Side-chain recognition between a nanobody and a putative superoxide dismutase

The target was a putative superoxide dismutase from Weeksellaceae.

Target sequence: MKKIKFLFTVMAVFFMSQVVSAQTSEWKEKTEFHKVMSQTFHPAEEGNFAPIKSRIDEMETKAVAFKNSEIPADFGNKDAIKKSLKKLVKETKAFNKKIKSGASDEALKNDFMALHDTFHTIVGLCKAEDEHEH

Starting nanobody, numbered sequentially along the chain: QVQLQESGGGLVQAGGSLRLSCVASGRIPSSDLSVWFRQAPGKERKFVAAIAGSSIIYAESVKGRFTISRDNAKNTVHLQMNSLKPEDTAVYYCHSWVYDTDKNYWGKGTQVTVSS

All structures and outcomes described here were computed, and none was measured.

The Ser54Thr substitution in the nanobody's CDR2 was predicted to be tolerated, with no clear gain or loss. Serine had hydrogen-bonded to target Asp117 through both its backbone and its side chain. Threonine kept only the backbone bond, suggesting that the side-chain bond mattered little. The starting design remained the baseline.

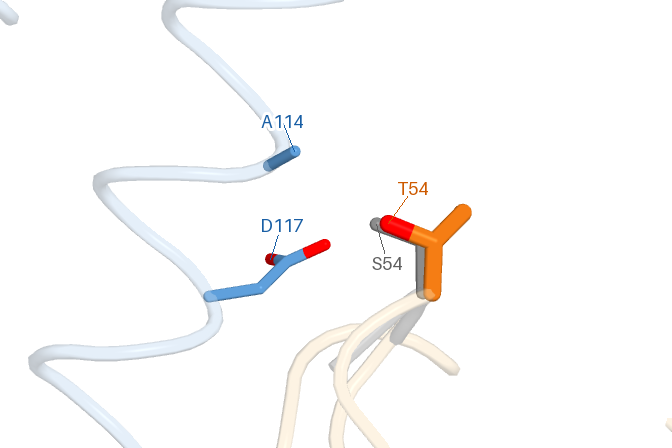
Ser54Thr beside target Ala114 and Asp117, with the old side chain in gray, the new one in orange and target residues in blue. Throughout, dashed lines are the polar contacts of just the one model drawn; a bond that most other predictions lack is treated as absent in the text.

Ser54Lys was predicted to bind worse. A lysine might have complemented the negative charge of target Asp117, but the mutant could not be placed reliably on the target. A nearby opposite charge was apparently not enough, and Ser54 stayed.

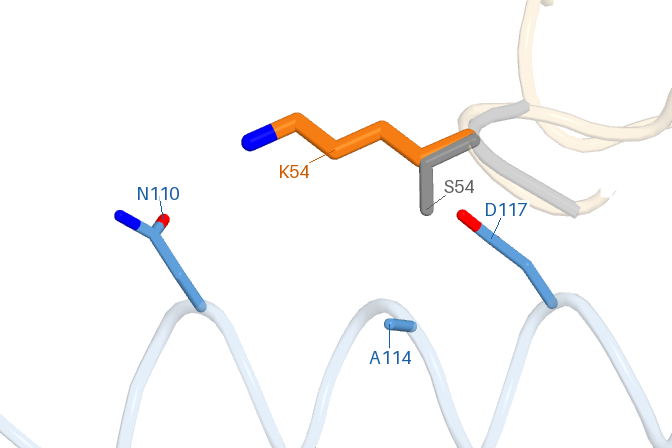
Ser54Lys with target Asn110, Ala114 and Asp117.

Leu33Tyr, in CDR1, was predicted to be severely damaging. Leucine had rested against target Thr121, Gly124 and Leu125, on a helix face where the glycine allows a close approach. The tyrosine mutant had no well-defined binding mode, perhaps because its longer, rigid ring did not fit that space.

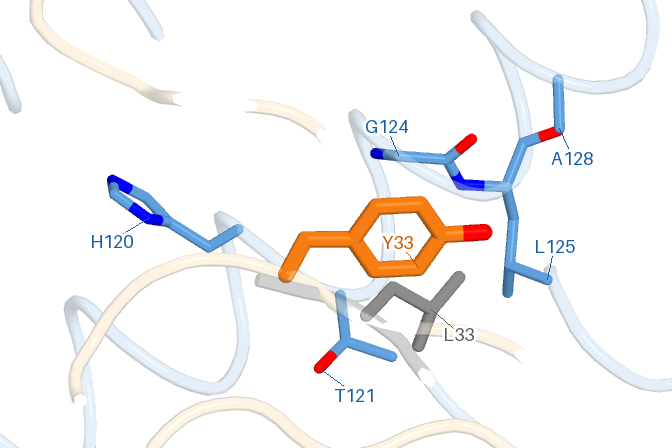
Leu33Tyr with target His120, Thr121, Gly124, Leu125 and Ala128.

The CDR2 substitution Gly53Ala was predicted to destabilize the complex. Glycine had only grazed target Asp117, and the mutant's position on the target was uncertain. So slight a contact did not explain the loss, although the loop may have needed a backbone shape that glycine adopts more easily.

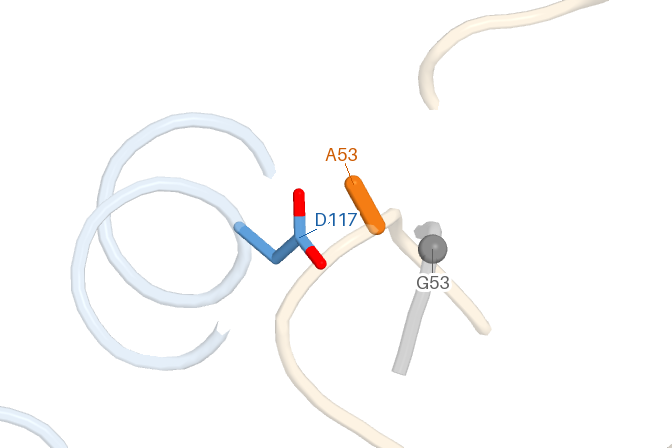
Gly53Ala near target Asp117, with the mutant laid onto the earlier design's pose.

Ser55Thr, also in CDR2, was predicted to be advantageous. Serine had touched target Asp117 and Thr118 and hydrogen-bonded to the latter. Threonine kept these interactions, added a hydrogen bond to the Thr118 backbone and reached target Lys87 and Thr121, while binder Ile57 gained contact with target Lys83. The extra methyl group probably filled space while preserving a useful hydroxyl. This mutant became the baseline.

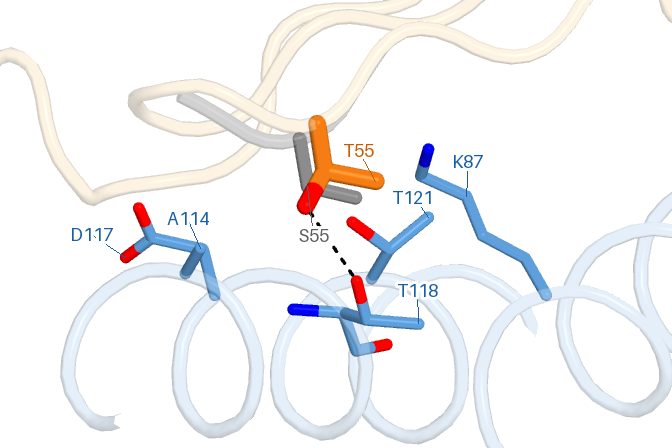
Ser55Thr among target Lys87, Ala114, Asp117, Thr118 and Thr121.

On that background, Ser54Arg was predicted to bind much worse. The serine backbone had been hydrogen-bonded to target Asp117, whereas the arginine mutant gave no dependable arrangement of the two proteins. As with lysine, adding a long cationic side chain here was unhelpful on its own.

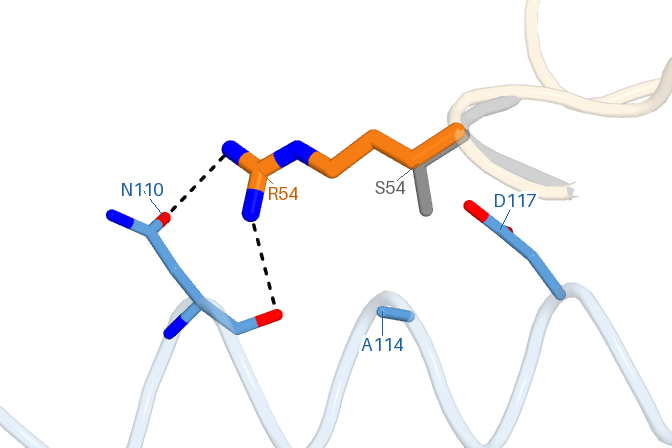
Ser54Arg with target Asn110, Ala114 and Asp117.

Val98Asp, in CDR3, was predicted to destabilize the complex strongly. Neither residue made persistent contact with the target, so the interface offered no direct explanation. Exchanging a nonpolar, β-branched residue for a charged one may have disturbed the loop that presents binder Trp97 and Tyr99.

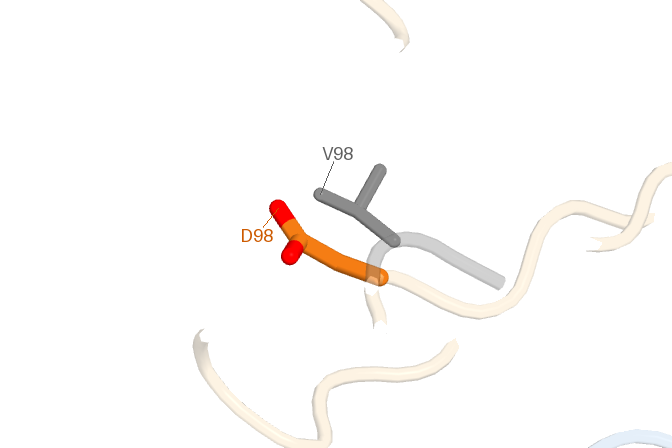
Val98Asp, with no target residue close enough to be drawn.

Asn104Trp, further along CDR3, was also predicted to be highly damaging. Asparagine had hydrogen-bonded to the backbone of target Lys127, near the end of a helix. No reliable complex emerged with tryptophan, whose bulky indole was probably a poor replacement for a small amide at this spot.

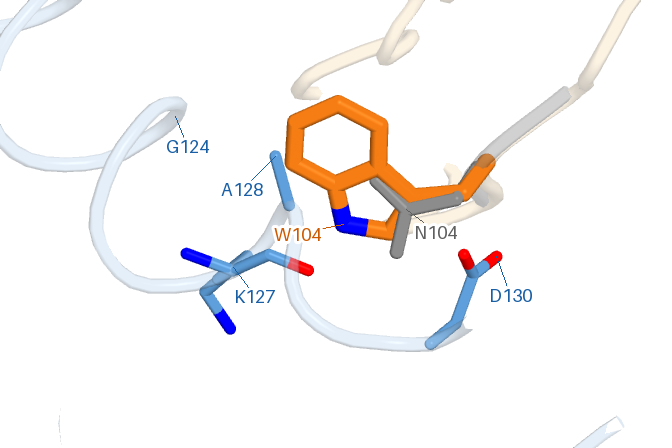
Asn104Trp near target Gly124, Lys127, Ala128 and Asp130, with the mutant laid onto the earlier design's pose.

The CDR3 charge reversal Asp102Arg was predicted to bind far worse. Aspartate had lain against target Lys127 and formed a salt bridge with it. The mutant lacked a settled binding mode, consistent with an attractive pair having been replaced by two positive charges.

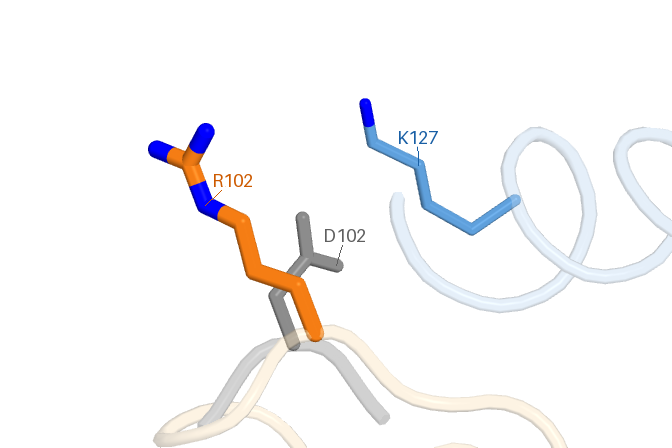
Asp102Arg and target Lys127.

The CDR3 double mutant His95Ser/Tyr99Ser was predicted to destabilize the complex. Histidine had contacted target Ala128, and tyrosine had lain against target His120. Ser95 made no lasting contact, and Ser99 only brushed His120. Removing the rings probably left the helix less well covered, although the cost could not be divided between them. The baseline still carried Ser55Thr alone.

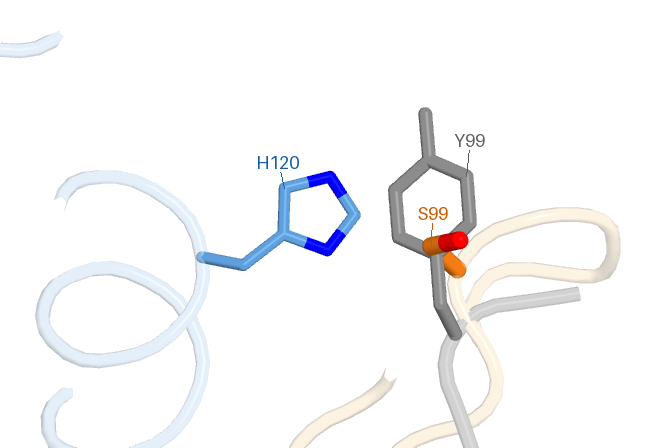
The Tyr99Ser substitution of the double mutant, with target His120.

Ser54Arg/Trp97Tyr, spanning CDR2 and CDR3, was predicted to bind better. Arg54 kept the backbone hydrogen bond to target Asp117, added a salt bridge to it and lay along target Met113 and Ala114. Tryptophan had covered target Val123, Gly124 and Lys127, while the smaller tyrosine covered Gly124, Lys127 and Ala128. Binder Tyr99 gained a hydrogen bond to the backbone of target His120, and other contacts shifted, with binder Leu33 losing target Thr121 and framework Phe37 trading target Asn77 for Glu131.

Because Ser54Arg alone had been very unfavorable on the same baseline, its effect evidently depended on context. Tyr97 may have let the nanobody settle in a way that accommodated the arginine, but Trp97Tyr was never tested alone. Both substitutions entered the baseline.

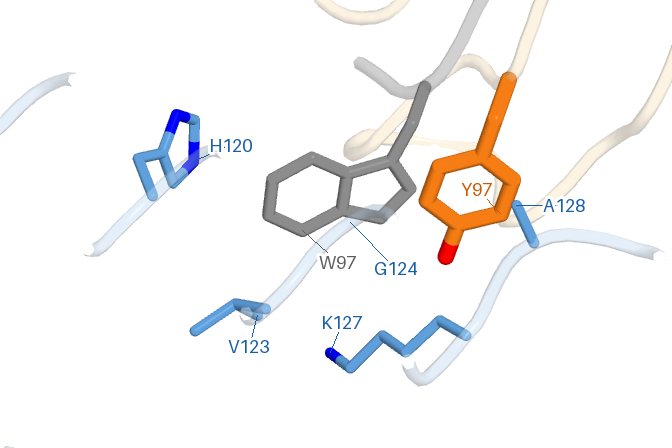
The Trp97Tyr substitution of the double mutant, with target His120, Val123, Gly124, Lys127 and Ala128.

Tyr99Arg, in CDR3, was predicted to be damaging. Tyrosine had contacted target His120 and Gly124 and hydrogen-bonded to the His120 backbone. Arginine still touched His120 but bonded to its side chain instead and lost Gly124, as several contacts elsewhere rearranged. A flat ring probably suited this helix surface better than a flexible, charged chain, and Tyr99 was retained.

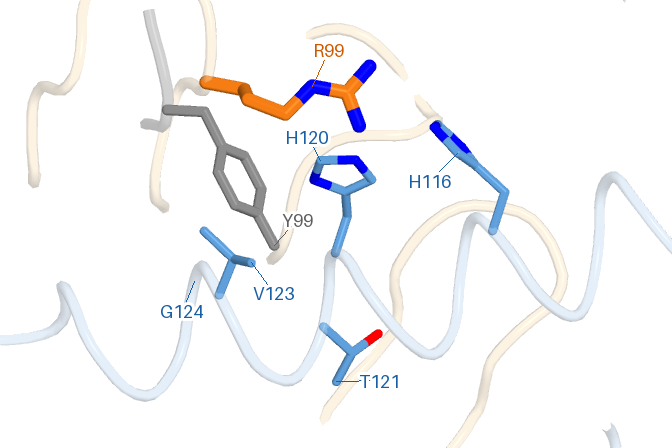
Tyr99Arg with target His116, His120, Thr121, Val123 and Gly124.

In CDR2, Ile57Tyr/Ala59Gln was predicted to destabilize the complex severely. Isoleucine had nestled against target Lys83, Ser84 and Lys87, where lysine methylene groups can offer a nonpolar surface, and alanine had just reached Lys83. The mutant could not be positioned with any certainty. Crowding against this helix was plausible, but either larger residue could have been responsible.

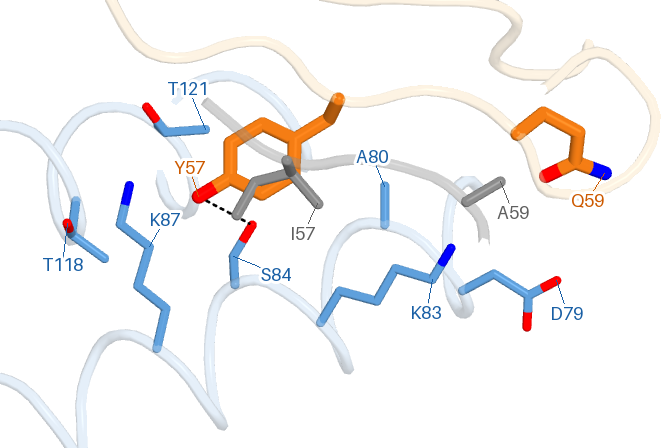
Ile57Tyr/Ala59Gln with target Asp79, Ala80, Lys83, Ser84, Lys87, Thr118 and Thr121.

Tyr97Val/Tyr99Gln, in CDR3, was predicted to bind much worse. Val97 kept only target Gly124, giving up Lys127 and Ala128. Gln99 hydrogen-bonded to target His116 and His120 but lost Gly124 and the bond to the His120 backbone. Framework Phe37 and Arg45 also parted from target Glu131, and binder Asn104 lost a hydrogen bond to the backbone of target Glu129. The new polar contacts apparently could not make up for losing both aromatic rings, and the pair was discarded.

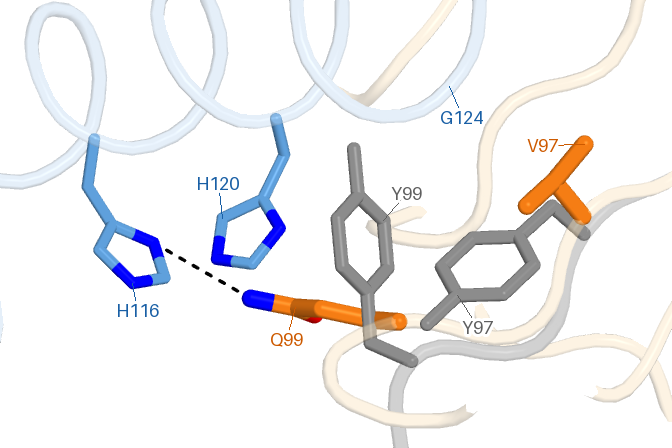
Tyr97Val/Tyr99Gln with target His116, His120 and Gly124, with the old binder laid onto the new pose.

Ala52Leu, in CDR2, was predicted to stabilize the complex. Alanine had touched target Thr121, whereas leucine extended to Asp117 and His120. Binder Leu33 regained target Thr121, and framework Phe37 and Phe47 recovered target Asn77 and Leu125, respectively. Contacts with target Glu131 and Met113 were lost. The larger aliphatic side chain probably filled spare room along the helix, and it was added to the baseline.

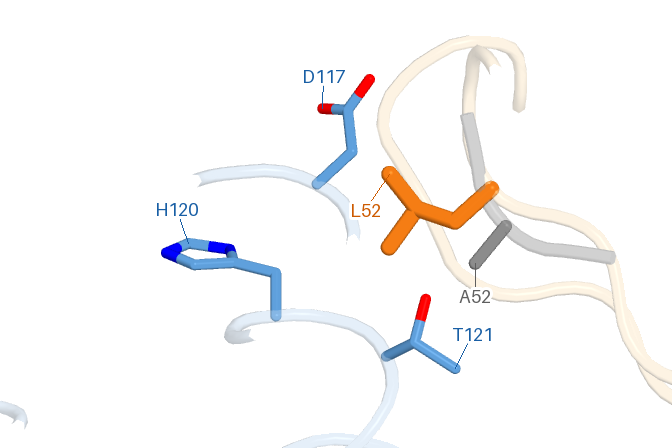
Ala52Leu with target Asp117, His120 and Thr121.

Thr55Asp, in CDR2, was predicted to be strongly damaging. Aspartate formed a salt bridge with target Lys87 and a hydrogen bond to Thr121, but it gave up threonine's bonds to the side chain and backbone of target Thr118. Binder Ile57 also lost target Ser84. Those losses, together with a carboxylate placed beside target Asp117, probably outweighed the new ion pair.

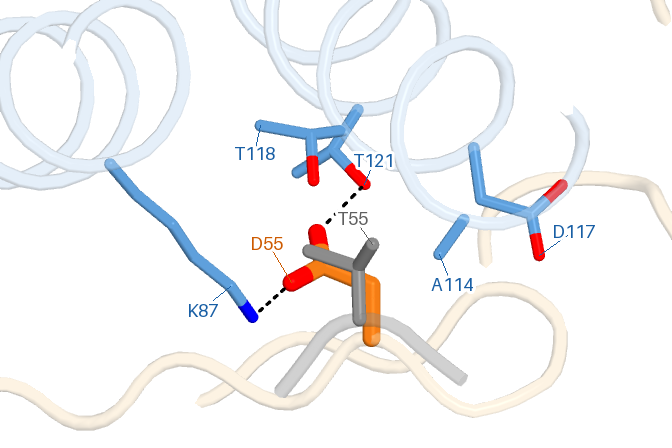
Thr55Asp among target Lys87, Ala114, Asp117, Thr118 and Thr121.

Thr55Gly was likewise predicted to bind far worse. Without a side chain, the residue merely skimmed target Lys87, Asp117 and Thr121 and made no hydrogen bonds to Thr118, while framework Phe37 lost target Asn77. This supported the view that the site rewarded both the hydroxyl and the modest bulk of threonine, which stayed in the baseline.

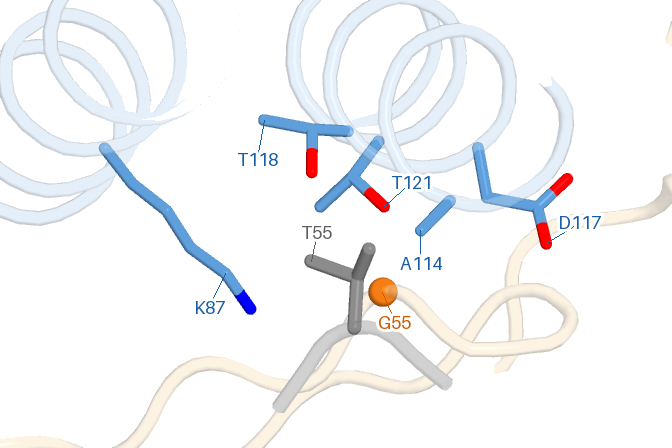
Thr55Gly among target Lys87, Ala114, Asp117, Thr118 and Thr121.

The best design overall was Ala52Leu/Ser54Arg/Ser55Thr/Trp97Tyr. It was predicted to bind far better than the starting nanobody, with a well-defined modelled interface.

Final nanobody: QVQLQESGGGLVQAGGSLRLSCVASGRIPSSDLSVWFRQAPGKERKFVAAILGRTIIYAESVKGRFTISRDNAKNTVHLQMNSLKPEDTAVYYCHSYVYDTDKNYWGKGTQVTVSS

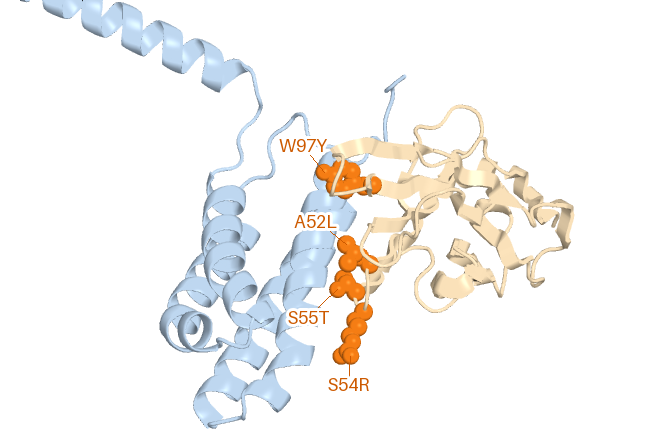
The whole final complex, with the target in pale blue, the binder in pale orange and the side chains that differ from the start as orange spheres.

Taken together, the predictions favored close coverage of the target helix from Asp117 to Ala128. Binder Leu33 and Leu52 supplied medium-sized aliphatic side chains, the first against target Thr121, Gly124 and Leu125 and the second against Asp117 and His120. Binder Tyr97 and Tyr99 laid aromatic rings over the stretch from target His120 to Lys127, with His95 beside them on Ala128. On the other contacted helix, binder Ile57 met target Lys83 and Ser84, and framework Phe47 met Ala80.

The favored polar groups were compact: a threonine at binder position 55 bonding to target Thr118, a carboxylate at 102 pairing with target Lys127, and an amide at 104 reaching that lysine's backbone. Framework Glu60 paired with target Lys83, though it was never varied. Arginine at binder position 54 was favorable only in company with Tyr97, and its steady contact in the final model was the backbone bond to target Asp117 that serine and threonine had also made.

The predictions argued against large aromatics at binder positions 33 and 104, positive charge at 102, aspartate or glycine at 55, joint enlargement of 57 and 59, and stripping the rings from CDR3. They also favored keeping Gly53 and Val98, which hardly met the target. A new salt bridge or hydrogen bond was not in itself a predicted gain when it came at the expense of the existing fit.